# Interface swaps in an antibody Fv against acetyl-CoA carboxylase

The target was acetyl-CoA carboxylase from Bacillota, possibly a single domain of it. Its site comprised an N-terminal helix, the following loop and strand, and a helix end farther along the chain.

Target sequence: MNKDLEIIEGRIELLFKRVPGTQYRINVVNDRFDHTYNFFFQSQPQHQRIKSVPLHTYQEYDLSKLERLIEKLKTYTALNIEYTGFAGQKWPNSGKSIQNKVRNDEN

Starting Fv: VH: EVQLVQSGAEVKKPGESLKISCKGSGYTDTRLRLGWVRQMPGKGLEWMGLILFSVSIAEYSPSFQGQVTISADKSITTAYLQWSSLKASDTAMYYCARYGRMKTPQADSWGQGTLVTVSS VL: DIVMTQTPLSSPVTLGQPASISCRSSQSLLFDDGKNYLSWLQQRPGQPPRLLIYEASKRFSGVPDRFSGSGAGTDFTLKISRVEAEDVGVYYCMQDLQSPYTFGGGTKVEIK

Predicted starting complex, target first:
Amino acid sequence: MNKDLEIIEGRIELLFKRVPGTQYRINVVNDRFDHTYNFFFQSQPQHQRIKSVPLHTYQEYDLSKLERLIEKLKTYTALNIEYTGFAGQKWPNSGKSIQNKVRNDEN
Amino acid sequence: EVQLVQSGAEVKKPGESLKISCKGSGYTDTRLRLGWVRQMPGKGLEWMGLILFSVSIAEYSPSFQGQVTISADKSITTAYLQWSSLKASDTAMYYCARYGRMKTPQADSWGQGTLVTVSS
Amino acid sequence: DIVMTQTPLSSPVTLGQPASISCRSSQSLLFDDGKNYLSWLQQRPGQPPRLLIYEASKRFSGVPDRFSGSGAGTDFTLKISRVEAEDVGVYYCMQDLQSPYTFGGGTKVEIK
């Protein structure tokens, strides 16, 4: 967990250039085939398509562990975090529904 | 509490190599960003670059790209600034500084400086 | 690269009188989060720099309230309301928005 968080935050710091008018976010993808959670750094300059760069693959396929990782990540960054592949799921500790991004909306 | 301690002053000749260090103490967070700043005699501050300890990746000012090497040893919380071949124009005071994380990116802690003198 | 321009180069001031230092950036330091990524540093004679002001107007811990920062976008000001002998030194603005992080040329404050 600490090593995973260290890699994610270090790579965000390298990629986050604070270009005005560019939207920035983190996308967490539930990879049901590989049983991993894949983190992406996304940037979208005004009037351009989203660019997505891999941050890290979290190998612990446990939603409770992911929830704790995400809560720690939120203490270090104010970037929005979006979730893909979590439809119908809830966070184990908080009980809140995971706000899932609709699939097939890469445009 | 949080301190940056730099290696001692150096007197060198042109063409010699040099590696100076900046050690962090009192840190509880290993996700450090340590930067290097040059101050030539009687001149202002110049940002040289920094090292992101978490990924061991250095970023350089374009003015210093290829002129120096910035590196780190995470196990002893130490950053390095290195020249393969010094020039007389490298005579300066070199500071290390702690740059904050994403939410607070300012340089909030400074080392005491390392004076490097390069002369024939 | 964001170019930082400071004026004046030198500010001789009578003890107890105010001092004002200007900093201009080549592009806006205001980001979409509403913050101005501008810092002010003080370098006393023979000492390393120290942080005085961050986010254009916030005093860093332990900095006296006679130091104040203002401005937004591309134009920023550092004020010392009543200069004391210990305030002698060189003051730098620095942008914290994007690497390469860049400094102004410095302003020397001295007692006349």

All structures and outcomes were computed, not measured. Numbering runs sequentially along each chain; binder residues are marked VH or VL, and unmarked residues are the target's. Each design was built on and compared with the template, the best design so far.

## 1. VH L52V and VH K103W

VH L52 rested against E13, while VH K103 hydrogen-bonded to the K74 and T75 backbones and lay along Y76, T77 and A78. Following both swaps, the binder was predicted to bind more strongly, and it became the template.

VH V52 met G10 and L14, and VH W103 traded the hydrogen bonds for added contact with I12, F16 and L79. A compact valine may have suited the helix face, and tryptophan may have buried more nonpolar surface, but their effects were not separated.

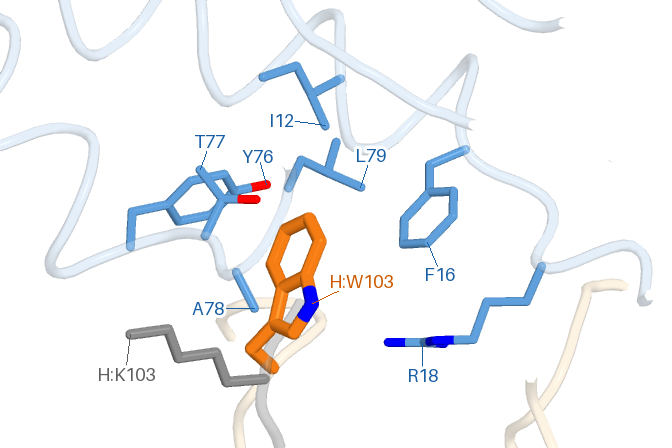
VH K103W near I12, F16, Y76 and L79, with the old side chain gray, the new one orange and target residues blue. In every panel, a dashed line is a polar contact in that particular model; the discussion ignores those that don't recur across predictions.

## 2. VH V52L and VL D32R

VH V52 touched G10 and L14, and VL D32 hydrogen-bonded to the G21 backbone. The double variant was modelled as far looser than the template.

It could not be placed reliably on the target, so no contacts were available to explain the loss.

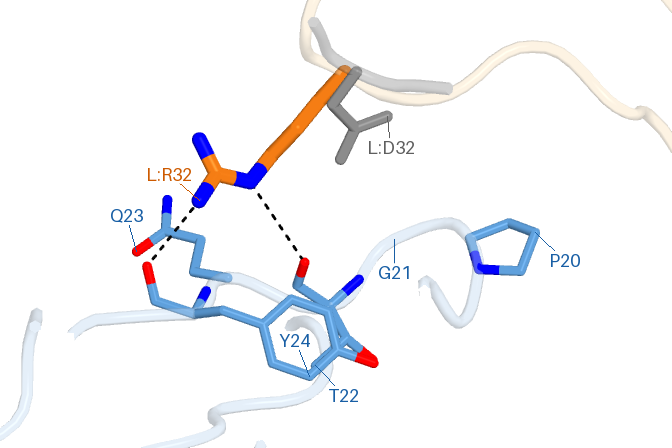
VL D32R beside P20, G21 and T22.

## 3. VH R33I

VH R33 lay against E13 and formed a salt bridge with it. Applied to the template, the isoleucine swap was predicted to benefit binding and was carried forward.

VH I33 still touched E13, while VH M102 shifted toward I12, Y76 and T77, and VH W103 left I12 and F16. This repacking may have been worth more than the salt bridge.

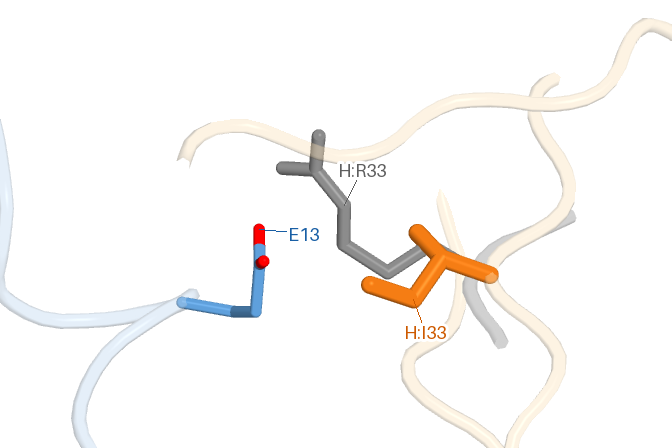
VH R33I beside E13.

## 4. VH W103M and VL F31Y

VH W103 touched Y76, and VL F31 covered F16, R18, V19, P20 and Y24. With both swaps, predicted binding was about as strong as before, and the template was retained.

VH M103 made no lasting contact and VL Y31 lost Y24, but VH R101 gained a hydrogen bond to the F16 backbone, possibly compensating.

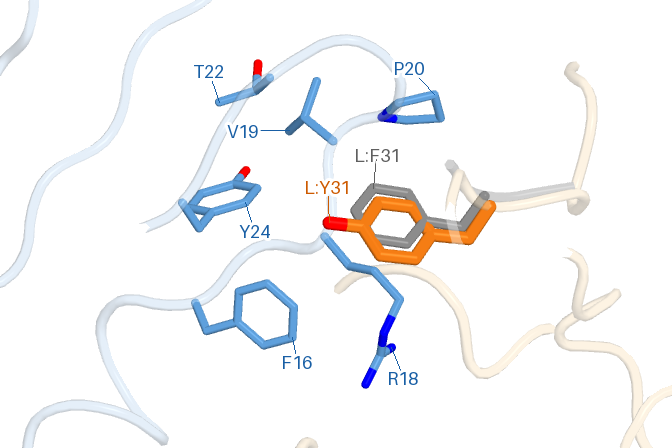
VL F31Y among F16, R18, V19, P20 and Y24.

## 5. VL Y37E

VL Y37 leaned on R18. The glutamate variant was computed to be looser than the template.

VL E37 formed a salt bridge with R18, but packing was lost between VL L97 and R18 and between VL F31 and Y24. The aromatic ring probably supported this region better than a complementary charge did.

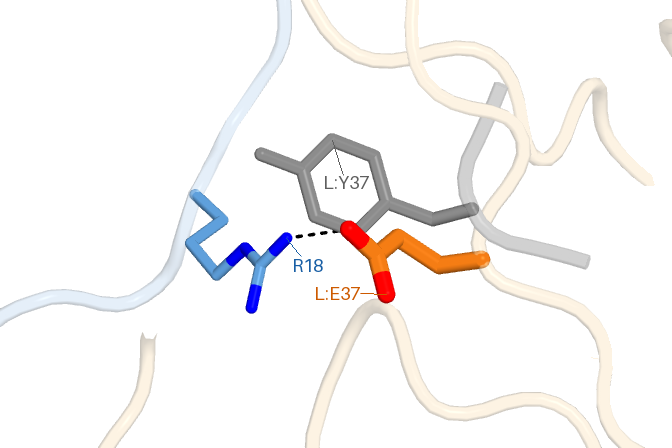
VL Y37E beside R18.

## 6. VH M102D

VH M102 nestled among I12, F16, Y76, T77 and L79, its backbone hydrogen-bonded to E13. Introducing aspartate was predicted to be detrimental to binding.

VH D102 paired with R18 and hydrogen-bonded to T77 but left the hydrophobic residues, and the VL D96 and VL L97 backbones lost their bonds to R18. The new polar contacts apparently could not replace the lost packing.

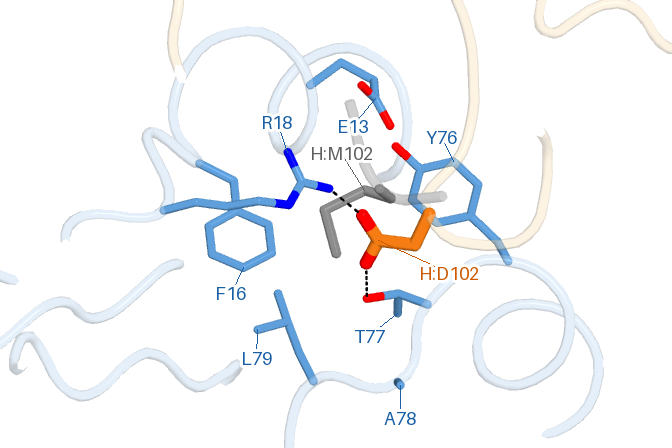
VH M102D near F16, R18, Y76 and T77.

## 7. VH G100N and VH M102Y

VH G100 only grazed E13, while VH M102 occupied the hydrophobic patch. Following these swaps, the binder was expected to bind more weakly.

VH N100 remained marginal, and VH Y102 touched E13, F16 and Y76 but missed I12, T77 and L79. A rigid ring may have fitted less well than flexible methionine, although losing glycine could also have strained the loop.

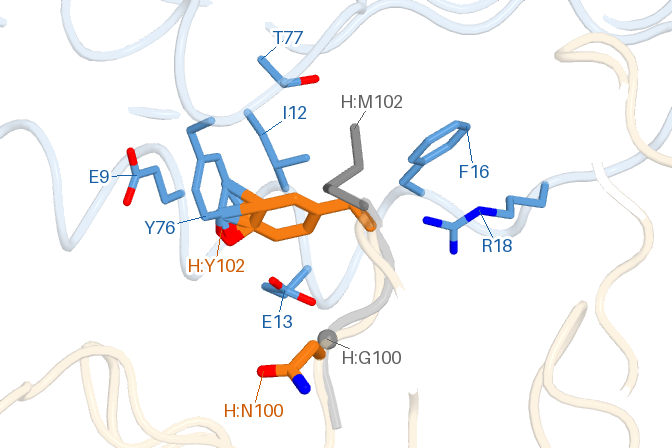
VH M102Y and VH G100N near I12, E13, F16 and Y76.

## 8. VH R31E and VL L97I

VH R31 contacted E6 and formed a salt bridge with E9; VL L97 held R18 through packing and a backbone hydrogen bond. This variant's predicted binding was on par with that of the template, which stayed in place.

VH E31 put a negative charge near E9, and VL I97 kept only the packing. New hydrogen bonds from VH R101 to the F16 backbone and from VL Y37 to R18 may have offset these costs.

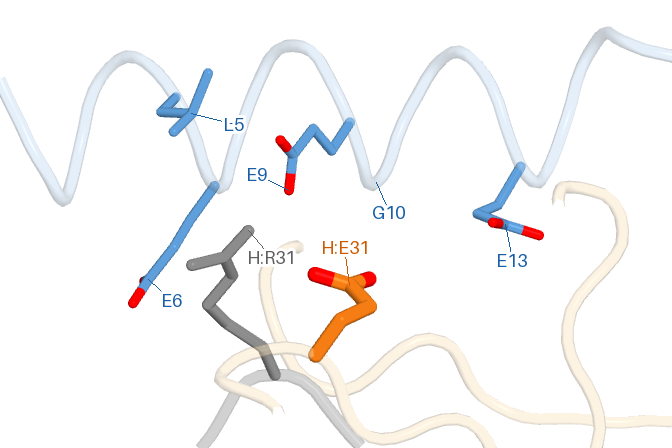
VH R31E near E6, E9 and E13.

## 9. VH V55T and VL D96E

VH V55 sat against G10, and the VL D96 backbone hydrogen-bonded to R18. Applied together, the swaps were predicted to impair binding.

VH T55 additionally reached R11 and L14, and VL E96 kept the backbone bond. Elsewhere, VH W103 moved from Y76 to F16 and L79, and VL F31 lost Y24. These mixed changes offered no clear explanation.

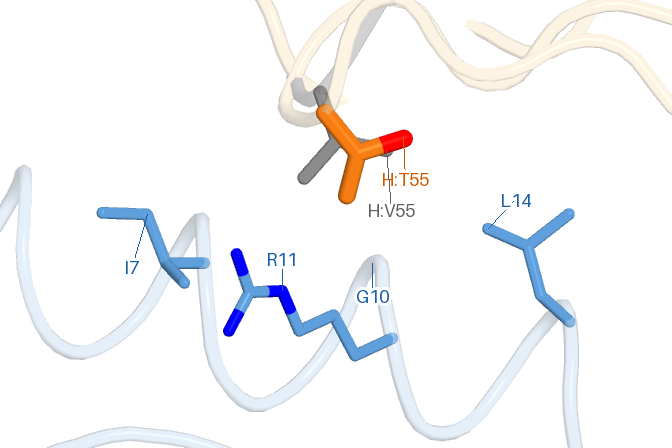
VH V55T beside G10, R11 and L14.

## 10. VH V52L and VL F31Y

VH V52 lay on G10 and L14, and VL F31 spanned F16, R18, V19, P20 and Y24. After both swaps, the binder was predicted to bind far more weakly.

VH L52 exchanged G10 for E13, VH S54 lost its bond to the E6 backbone, and VL Y31 kept only F16 and R18. Design 2 shared VH V52L and also fell sharply, suggesting that leucine crowded the helix, though neither design isolated it.

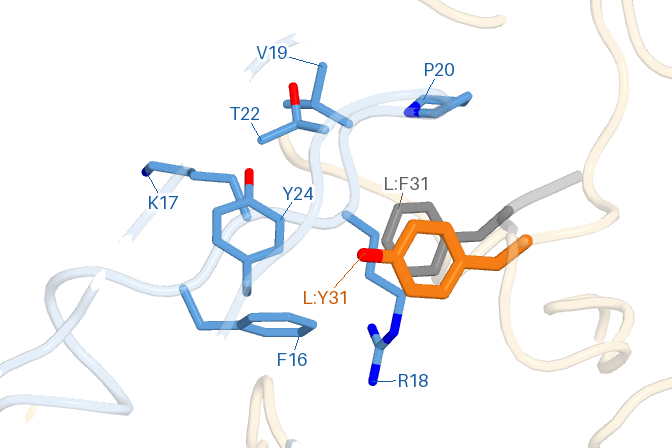
VL F31Y near F16, K17, R18 and P20.

## 11. VL L30F and VL D96R

VL L30 brushed P20, and VL D96 bonded to R18 through its backbone. The resulting variant was modelled as looser than the template.

VL F30 found no stable partner, while VL R96 formed a salt bridge with E13 but sat close to R18. Charge repulsion may have contributed, as may the loss of neighbouring VL contacts with V19, P20 and G21.

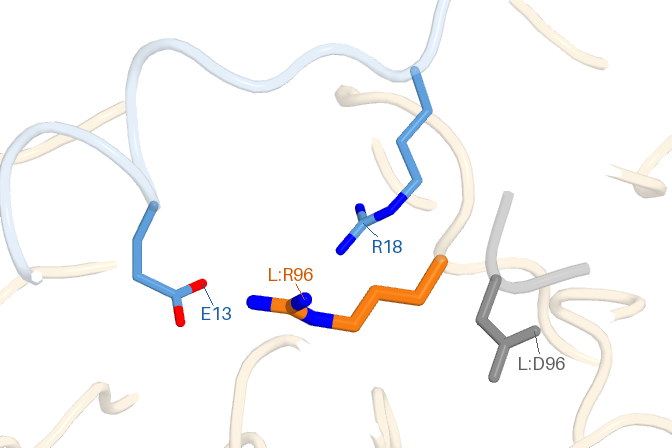
VL D96R near E13 and R18.

## 12. VH I57E

VH I57 rested on L14. The glutamate swap was predicted to be neutral for binding and was not adopted.

VH E57 also touched L14, so its methylene groups probably supplied enough packing.

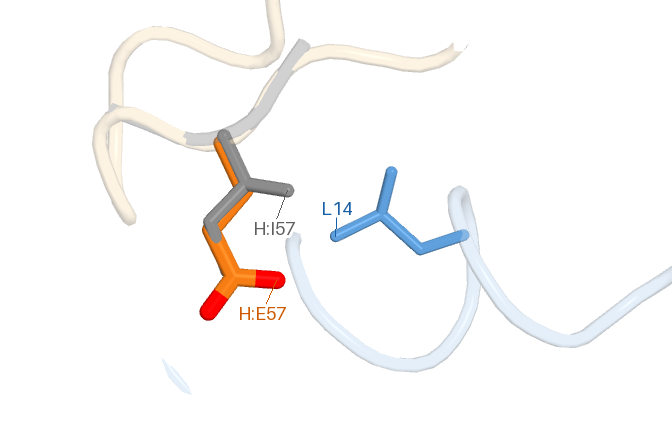
VH I57E beside L14.

## 13. VH S54G and VH M102I

VH S54 touched E6 and hydrogen-bonded to its backbone, while VH M102 filled the hydrophobic patch. Following both swaps, computed binding was about as strong as before, leaving the template unchanged.

VH G54 scarcely reached E6. VH I102 lay against E13 and F16, with backbone hydrogen bonds to E13 and R18. Retaining an aliphatic side chain and adding the R18 bond may have balanced the losses.

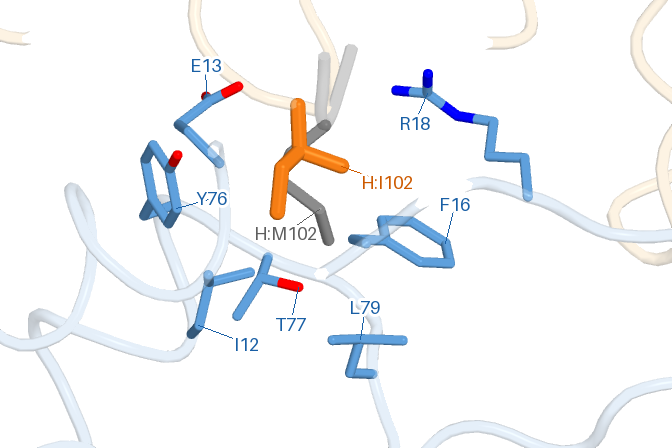
VH M102I near I12, E13, F16 and R18.

## 14. VH W103K and VL F31Y

VH W103 contacted Y76, and VL F31 met F16, R18, V19, P20 and Y24. This variant was predicted to be tighter than the template and replaced it.

VH K103 kept Y76 and hydrogen-bonded to the T75 backbone, while VL Y31 touched F16, R18 and P20. Design 4 differed only in having VH M103, so lysine was favored over methionine, plausibly because its amine suited an exposed carbonyl at the helix end. The tyrosine's own effect remained unresolved.

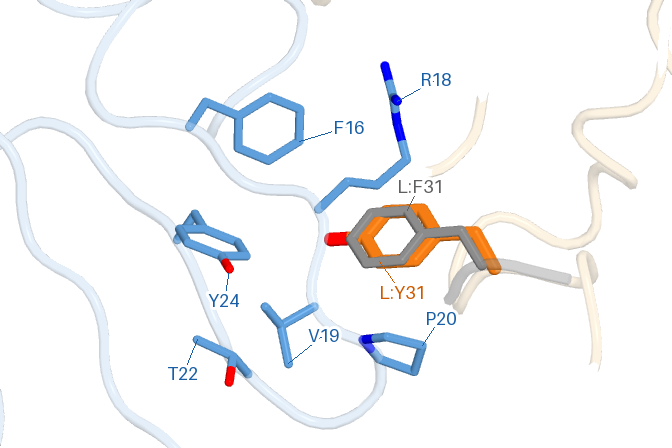
VL F31Y beside F16, R18, P20 and Y24.

## 15. VL Q98H

VL Q98 hydrogen-bonded to the R18 backbone. Applied to the new template, the histidine swap was predicted to weaken binding.

VL H98 lost that bond and leaned on K17, probably because its ring could not match the reach and geometry of glutamine's amide.

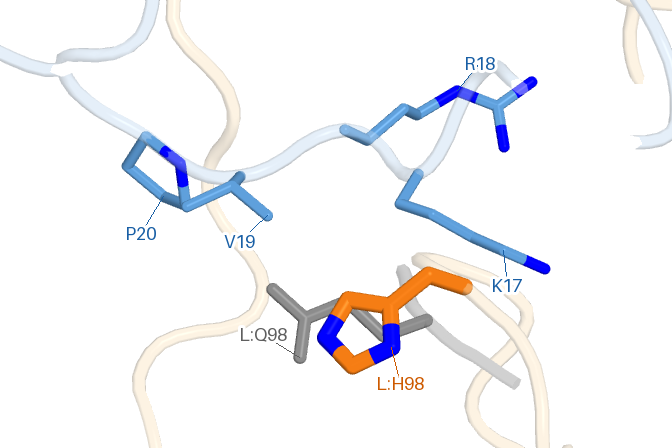
VL Q98H near K17, R18 and V19.

## The best design and what the target favored

Design 14 was best overall, with far better predicted binding than the start. It carried VH R33I, VH L52V and VL F31Y, with VH K103 restored.

Final Fv: VH: EVQLVQSGAEVKKPGESLKISCKGSGYTDTRLILGWVRQMPGKGLEWMGLIVFSVSIAEYSPSFQGQVTISADKSITTAYLQWSSLKASDTAMYYCARYGRMKTPQADSWGQGTLVTVSS VL: DIVMTQTPLSSPVTLGQPASISCRSSQSLLYDDGKNYLSWLQQRPGQPPRLLIYEASKRFSGVPDRFSGSGAGTDFTLKISRVEAEDVGVYYCMQDLQSPYTFGGGTKVEIK

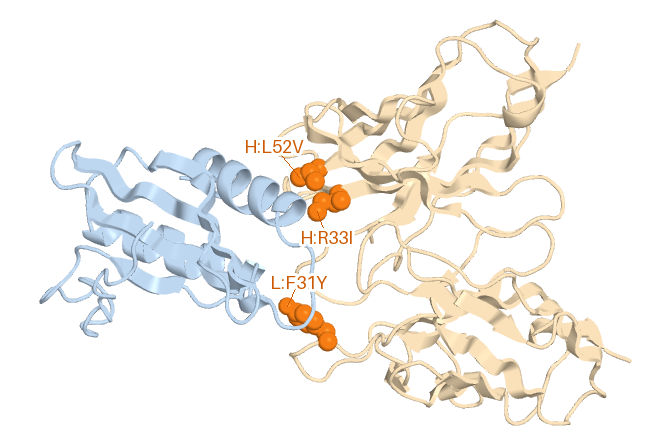
The final complex, with the target pale blue, the binder pale orange and side chains that differ from the start as orange spheres.

Along the N-terminal helix, the predictions favored compact nonpolar side chains: VH I33 on E13 and, by inference from paired swaps, VH V52 on G10 and L14. They favored an aliphatic residue such as VH M102 in the patch around I12, F16 and Y76, with VH K103 reaching the T75 backbone. Around R18, the preferred arrangement combined aromatic rings at VL 31 and VL 37 with a hydrogen bond from VL Q98.

The swaps tried at VH 31, VH 54, VH 57 and VL 97 appeared tolerable, though most came paired with another. The predictions disfavored designs with leucine at VH 52, aspartate or tyrosine at VH 102, or histidine at VL 98. They also disfavored trading packing for charge pairing: every design that introduced a salt bridge to E13 or R18 was predicted to bind more weakly.